# Fitting a nanobody to an acidic face of a DUF1877 protein

How can a binder cover a hydrophobic patch that is surrounded by negative charge? Nonpolar side chains gain from shedding water, while carboxylates are costly to bury without a partner. The target here, a DUF1877 family protein from Bacillales, poses this problem with a site where valine, phenylalanine, leucine and methionine lie among many glutamates.

Target sequence: MGMLGQYVMVDEDTLERMMEMDGSELMNTLEKLIEGGSEYYDIDKLWEELHLALTGVSASEPIEGDPLSEAVVVVHVFEVEEEDGFFACTEQDELEDIIAAMQQVDFDQLKTDGVAEELRAALKVEFAGLLDFYGKALAGGKHVIFSVA

Starting nanobody: DVQLVESGGGLVQAGGSLRLSCAASGFTSRFDVMYWGRQAPGKGREWVSGILLGKGRIAYASSVKGRFTISRDNAKNTLYLQMNNLKPEDTALYYCARSRNLAALTSGSRYSHWGQGTQVTVSS

In silico complex, binder last:
Amino acid sequence: MGMLGQYVMVDEDTLERMMEMDGSELMNTLEKLIEGGSEYYDIDKLWEELHLALTGVSASEPIEGDPLSEAVVVVHVFEVEEEDGFFACTEQDELEDIIAAMQQVDFDQLKTDGVAEELRAALKVEFAGLLDFYGKALAGGKHVIFSVA
Amino acid sequence: DVQLVESGGGLVQAGGSLRLSCAASGFTSRFDVMYWGRQAPGKGREWVSGILLGKGRIAYASSVKGRFTISRDNAKNTLYLQMNNLKPEDTALYYCARSRNLAALTSGSRYSHWGQGTQVTVSS
């Protein structure tokens, strides 16, 4: 059973408070934000396969400074949980470079040898959905929290 | 480009003090970790001390705790390492580094941006 990934938009004040929280407080805060109508994107367990498709490396070995790796697992891990869960953040002013890199990807030209066509099609949908989500976050002046559990 | 320039190294007698500086040019984030590492002749790199820029969370290697103090000047984008009660085993090339990952606060990272280093030599 793969771990589930979720992206949530947060404003500056919320991000500052989250920096002081432990993992249980972080998860509770994210749940309340979503229930309160904050925009989010649920990538389910596909984030690991998307990272591999985009970068050629496992999501367990993310590539700091690579905008395609950072598109999936985001820029700043700031809390690590038991069983390999984590919380990470991409700040609003980091989104433009990530979006620009994503926009240069021709998903149909990616080397996805050995990947079933149905999975590849699902990854293409998630890539487009995530790119759209980042565009909205940038336009809204929002930071993005990525949580894996 | 991020550039890190260390200074303040030199020759000092055991028991003496030195203050190292690391000037950073380029953008840093409140999520960045800056840290000092060192490499003694013929040995691997050793993480020494780190600071999380935004909240100021600090960590030290057990070998330097109580003798070294890390600090920063946000206005000058400069990291410091005050080294007191120096010992011959503190002799090393000292470098500063920057990482975007919290894990580097206590262990460093292979993706860190590094400076060229400044030599500290502690004589008996």

All structures and effects on binding are a prediction model's estimates, plausible but never measured. Residues are numbered sequentially along each chain, not by an antibody scheme. Each round mutates the template, meaning the best design so far, and is judged against it.

At the start, the binder's CDR1 loop sets Phe31 against the target's hydrophobic patch and pairs Arg30 with target Glu12, Glu16 and Glu91. In CDR2, Lys55 reaches target Glu20, while CDR3 lies along the target strand that includes Val75 to Phe78.

## CDR3 and the target strand

Round 1, L102A+G108L, is predicted to improve binding. Binder Ala102 keeps the backbone hydrogen bond to target Val77 and still rests on Phe78, giving up only leucine's packing against Val77. Binder Leu108 has no lasting contact. Elsewhere, the binder's Arg30 gains contact with target Met19, Lys55 pairs with target Glu16, and Arg100 pairs with target Glu64 as Tyr111 draws away. A smaller residue at 102 may let the loops settle differently, though the two mutations are not separated. Both enter the template.

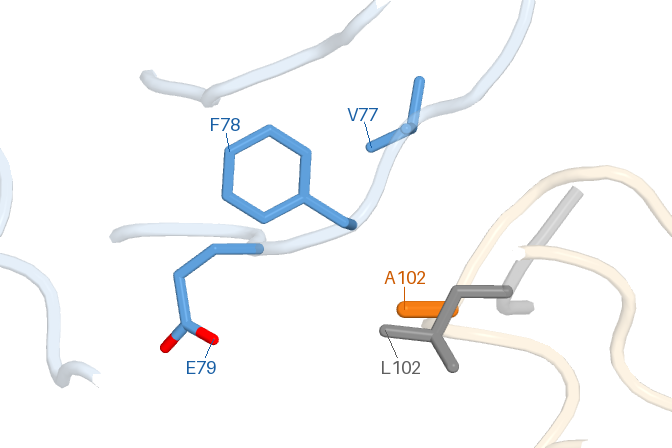
L102A beside target Val77, Phe78 and Glu79, with the old side chain gray, the new one orange and target residues blue. Each close-up shows one of several predicted models, with close polar atoms joined by dashes; the description keeps to bonds found in a majority of the models.

In round 2, F31R+R100F makes the nanobody far less likely to bind, by the model, and no reliable complex emerges. The template's Phe31 lies against target Leu15, Met19, His76, Phe78, Cys89 and Glu91, while its Arg100 forms salt bridges with target Glu64 and Glu70. The swap probably mismatches both places, putting charge into a largely nonpolar patch and removing it from an acidic one.

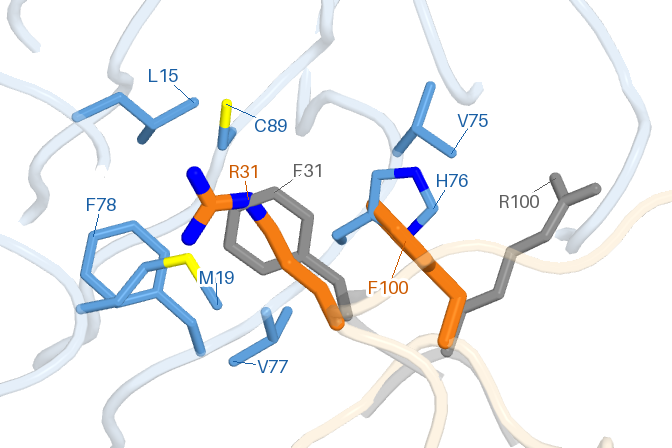
F31R+R100F laid onto the template's pose, with target residues including Leu15, Met19, His76 and Phe78.

Round 3 tries N101M+S112R, which is predicted to impair binding severely. Binder Asn101 had rested on target Val77, and Ser112 had no stable contact. The model cannot place the variant with confidence. A longer side chain might crowd the strand, but the old contacts do not explain so large a loss.

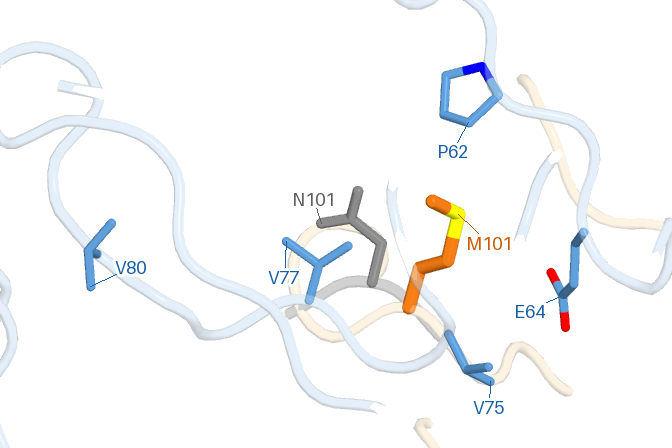
N101M near target Pro62, Glu64, Val75, Val77 and Val80.

With S29R+R100E+A102M in round 4, binding is again much less likely, by the model, and the binding mode is uncertain. Binder Ser29 had only grazed target His76 and Glu91, and Ala102 had sat against the strand. The clearest suspect is Glu100, which would bring negative charge to the target glutamates that arginine had paired with.

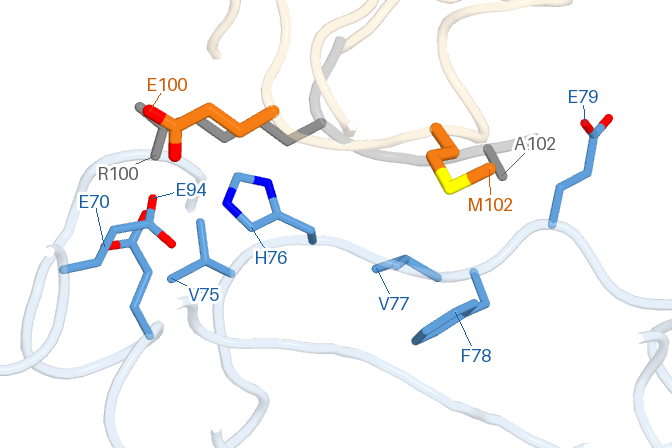
R100E+A102M with target Glu70, Glu94 and the strand from Val75 to Glu79.

The model expects D32I+N101H, round 5, to impair binding. Binder Ile32 brushes target His76 as aspartate did, and His101 leans on target Val77 as asparagine did. Binder Arg57 even gains a salt bridge to target Glu79, so the contacts leave the decline unexplained.

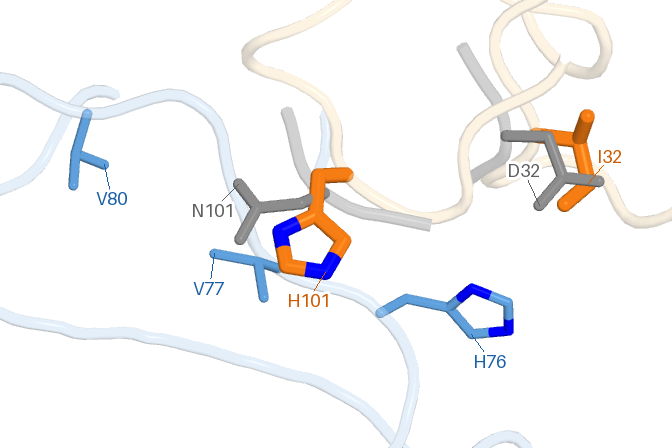
D32I+N101H beside target His76, Val77 and Val80.

## CDR1, CDR2 and the patch around target Met19

Round 6, F31L+S109N, leaves predicted binding about the same. Binder Leu31 retains target Met19, His76, Cys89 and Glu91 but no longer reaches Leu15 or Phe78. Position 109 stays clear of the target, and binder Asp32 gains a hydrogen bond to target His76. Leucine seems an adequate nonpolar substitute for the ring, but the template is unchanged.

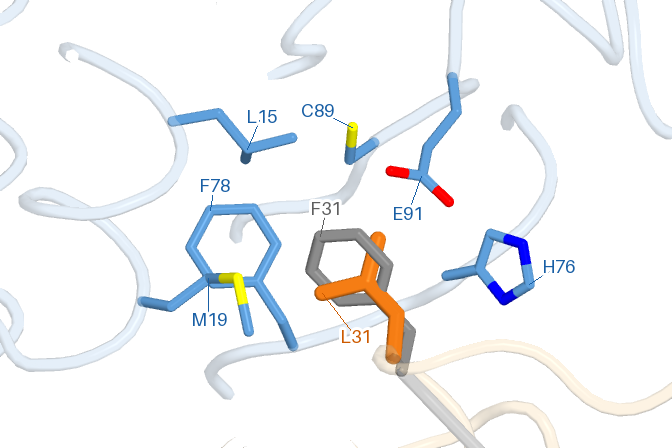
F31L among target Leu15, Met19, His76, Phe78, Cys89 and Glu91.

F31S+Y111G, in round 7, is predicted to impair binding greatly and yields no trustworthy arrangement. Serine is probably too small and polar to cover the patch that binder Phe31 occupied. Binder Tyr111 had only skimmed target Glu64, although glycine there could also loosen CDR3.

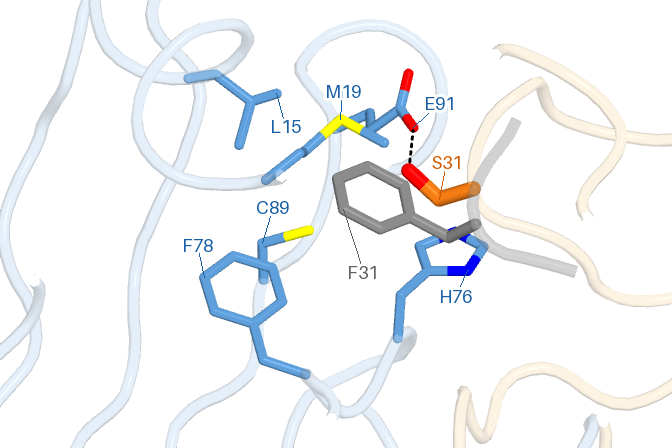
F31S facing target Leu15, Met19, His76, Phe78, Cys89 and Glu91.

Round 8 brings F31H+H113Y, and the model finds the variant less likely to bind. Binder His31 keeps most of phenylalanine's contacts and hydrogen bonds to target Glu91, but loses Phe78. Binder Tyr113 settles against target Glu64, which histidine hardly reached, and further contacts appear with target Ser60 and Glu79. One reading is that burying a polar ring costs more than these additions return.

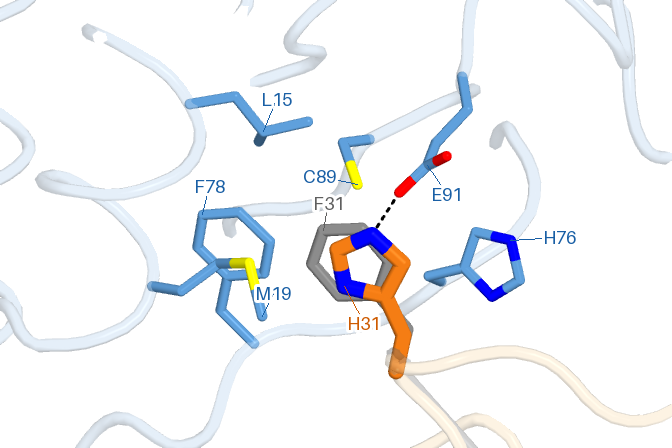
F31H with target Leu15, Met19, His76, Phe78, Cys89 and Glu91.

In round 9, F31L+A102L is predicted to impair binding. Binder Leu31 sits as it did in round 6. Leu102 keeps the backbone bond to target Val77 but loses Phe78, while binder Arg30 leaves target Met19 and Lys55 leaves target Glu20. Since F31L was tolerated with a different partner, the added bulk at 102 is the likelier cause.

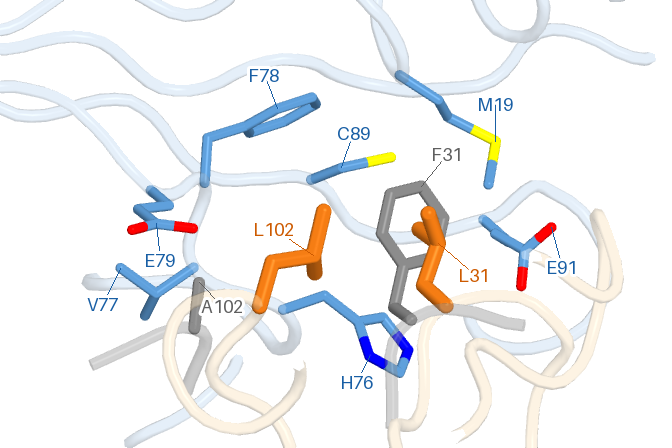
F31L+A102L with target residues including Met19, His76, Val77 and Phe78.

Round 10 combines F31L+K55G+Y111N, making the nanobody more likely to bind, by the model. This time binder Leu31 holds target Phe78 and gives up only Leu15. Gly55 sacrifices lysine's salt bridges to target Glu16 and Glu20, and Asn111, like tyrosine, stays at the fringe. Meanwhile, binder Arg57 bonds to the backbone of target Phe78 and pairs with Glu79, and binder Asp32 bonds to target His76. Glycine may free CDR2 to approach the strand, though no single mutation can claim the gain. All three join the template.

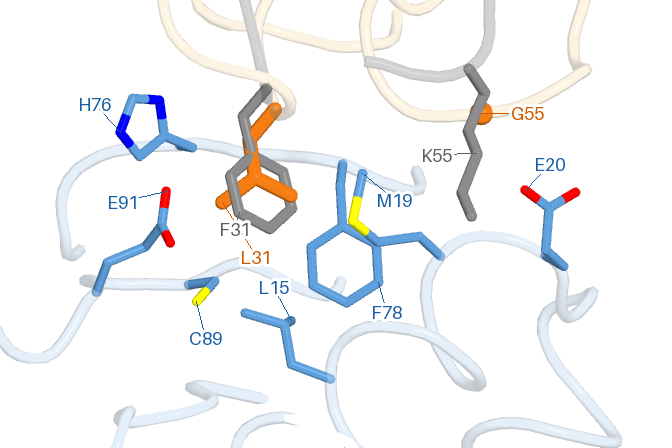
F31L+K55G with target residues including Leu15, Met19, Glu20 and Phe78.

For R30W+L31M, round 11, the prediction is sharply impaired binding, with no dependable placement. Binder Arg30 had bridged target Glu12, Glu16 and Glu91, which neutral tryptophan cannot do. Met31 remains nonpolar like the leucine it replaces in the patch, so the lost charge is the more plausible culprit.

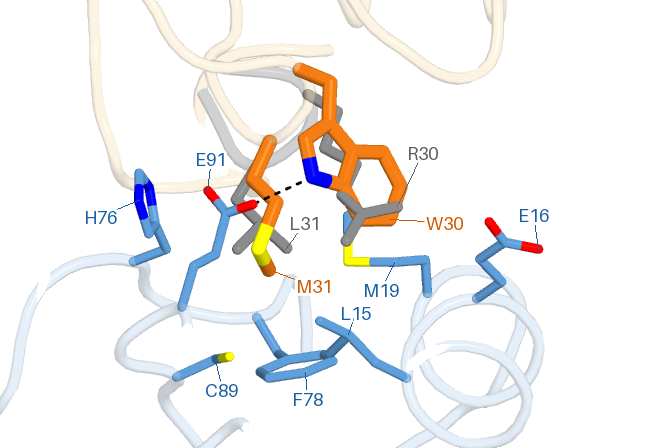
R30W+L31M with target residues including Glu16, Met19, Phe78 and Glu91.

## The strand and its acidic rim

Round 12, R100L+A102T+N111R, gives a variant far less likely to bind, by the model, and its orientation is unresolved. Binder Leu100 cannot reproduce the salt bridges to target Glu64 and Glu70, and Thr102 adds a branched side chain beside the strand. A new arginine at 111, where asparagine lightly touched target Pro62 and Glu64, does not rescue the combination.

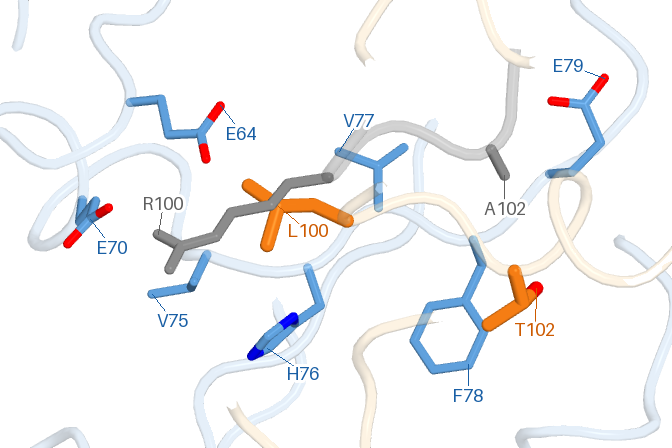
R100L+A102T with target Glu64, Glu70 and the strand from Val75 to Glu79.

L31F+G54F+N111F, in round 13, is predicted to impair binding. Each binder ring adds packing: Phe31 regains target Leu15, Phe54 covers target Met19 and Glu20, and Phe111 meets target Glu61 and Pro62. However, binder Ser29, Asp32 and Arg57 lose their hydrogen bonds to target Glu91, His76 and Phe78, respectively. The bulk may displace polar contacts while shielding carboxylates from water.

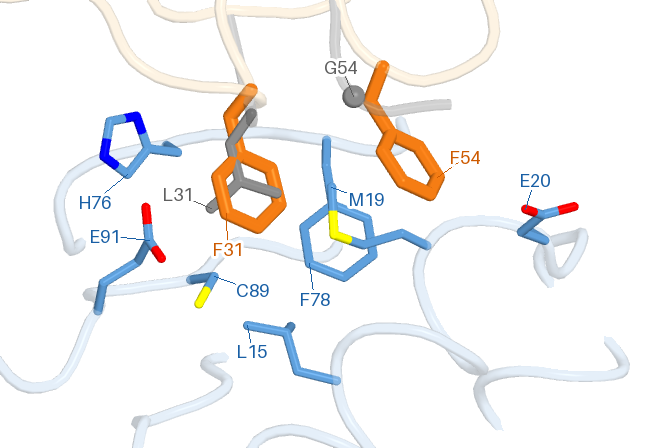
L31F+G54F with target residues including Leu15, Met19, Glu20 and Phe78.

Round 14 introduces I58T+A102T+R110P, and predicted binding falls steeply. Binder Thr102 keeps the backbone bond to target Val77 and trades packing on Phe78 for a hydrogen bond to the Glu79 backbone. Pro110 loses arginine's salt bridge to target Glu61, while position 58 remains out of contact. Despite some new CDR1 contacts, binder Leu31 leaves target Phe78 and Arg57 releases the strand. Lost charge, proline's rigidity and crowding at 102 could each contribute.

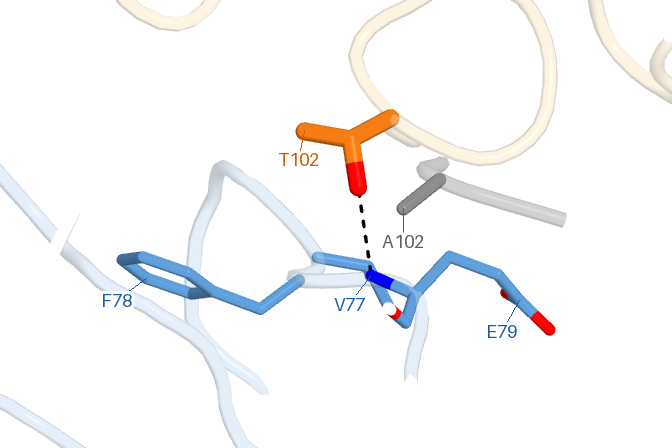
A102T beside target Val77, Phe78 and Glu79.

By the model, D32A+R100W in round 15 is much less likely to bind, and no convincing complex forms. Binder Ala32 cannot make aspartate's hydrogen bond to target His76. Trp100 offers a broad surface but no charge for target Glu64 and Glu70, which suggests that size alone cannot replace arginine.

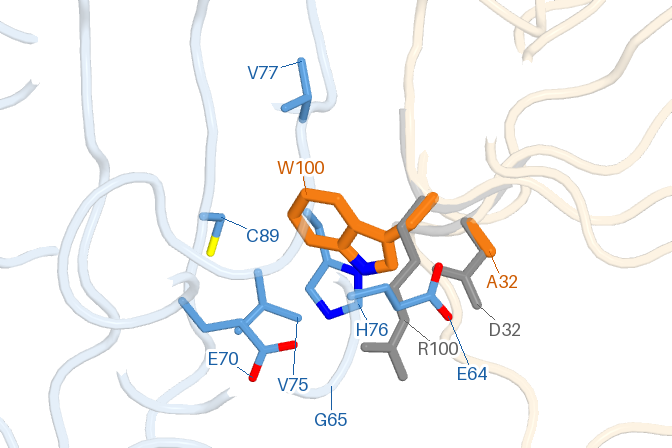
D32A+R100W laid onto the template's pose, with target residues including Glu64, Glu70 and His76.

Round 16, G56R+R100Y, is predicted to impair binding heavily. Binder Arg56 finds no partner, where glycine had just reached target Glu20. Tyr100 preserves the packing on target Glu64, Val75 and His76 and the backbone bond to Val77, but the salt bridges disappear. Binder Arg98 also loses its pairing with target Glu64, and Leu31 and Arg57 lose target Phe78. With the packing at 100 intact, charge looks like the important missing ingredient.

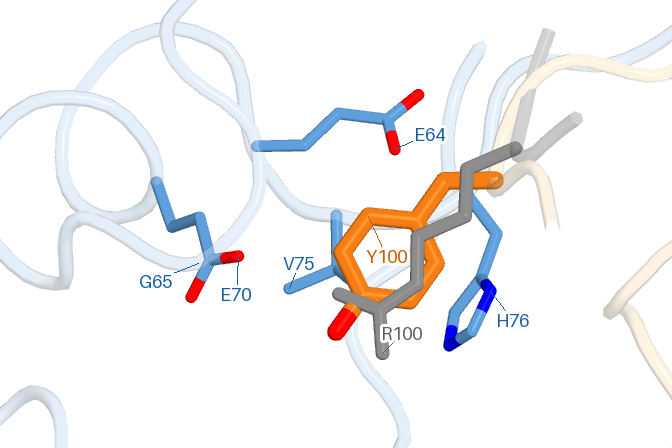
R100Y among target Glu64, Gly65, Glu70, Val75 and His76.

In round 17, F27K+T28I is predicted to improve binding. Neither original CDR1 residue had a lasting target contact. Binder Lys27 now just reaches target Glu94, while Ile28 stays clear. Extra positive charge near an acidic surface may help at a distance, but direct contacts explain little here. Both mutations pass into the template.

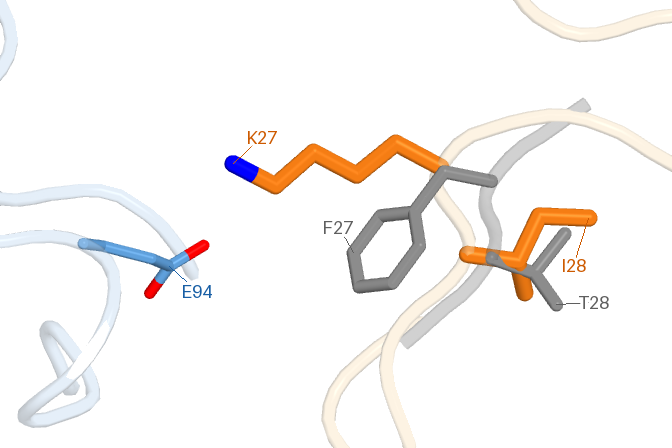
F27K+T28I with target Glu94.

Round 18 tests L31V+R98S+R100Q, which the model finds far less likely to bind and cannot position reliably. Replacing binder Arg98 and Arg100 removes the partners of target Glu64 and Glu70, since serine and glutamine can hydrogen bond but carry no charge. Binder Val31 may also be too short for the patch that leucine covered.

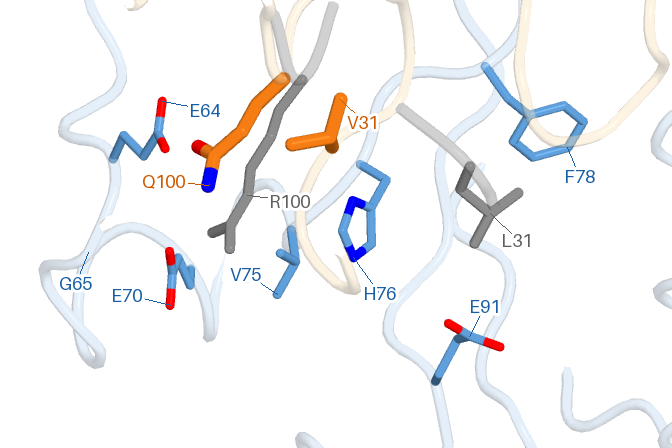
L31V+R100Q laid onto the template's pose, with target residues including Glu64, Glu70, His76 and Phe78.

## The whole interface

The best design is the template from round 17, carrying F27K+T28I+F31L+K55G+L102A+G108L+Y111N. By the model, it is far more likely to bind than the starting nanobody, although confidence in its interface is only moderate.

Final sequence: DVQLVESGGGLVQAGGSLRLSCAASGKISRLDVMYWGRQAPGKGREWVSGILLGGGRIAYASSVKGRFTISRDNAKNTLYLQMNNLKPEDTALYYCARSRNAAALTSLSRNSHWGQGTQVTVSS

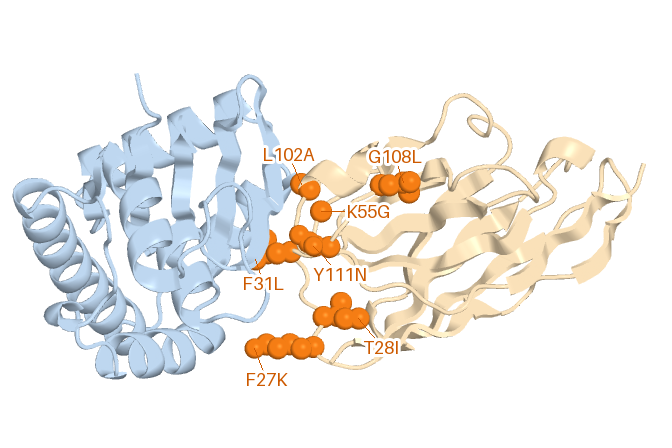
The final complex, with the target pale blue, the binder pale orange and side chains that differ from the start as orange spheres.

Because the mutations always came in groups, the preferences at single positions are inferences. Most consistently, the predictions favor arginine facing the target's glutamates. Binder Arg100 pairs with target Glu64 and Glu70, and every variant replacing it fares far worse. Binder Arg30 serves target Glu12, Glu16 and Glu91, while Arg57, Arg98 and Arg110 meet target Glu79, Glu64 and Glu61, respectively. Some charge is dispensable, as glycine replaces Lys55 in an improved design.

Between these charges, the predictions favor leucine or phenylalanine at binder position 31, against target Met19 and Phe78, and a small alanine at 102, where the backbone bonds to target Val77. Binder Ser29 and Asp32 supply hydrogen bonds, and Asn101 is best left against the strand. The predictions argue against neutral or acidic residues at 100, short or polar residues at 31, larger side chains at 101 and 102, and aromatic bulk that gains packing at the expense of polar contacts.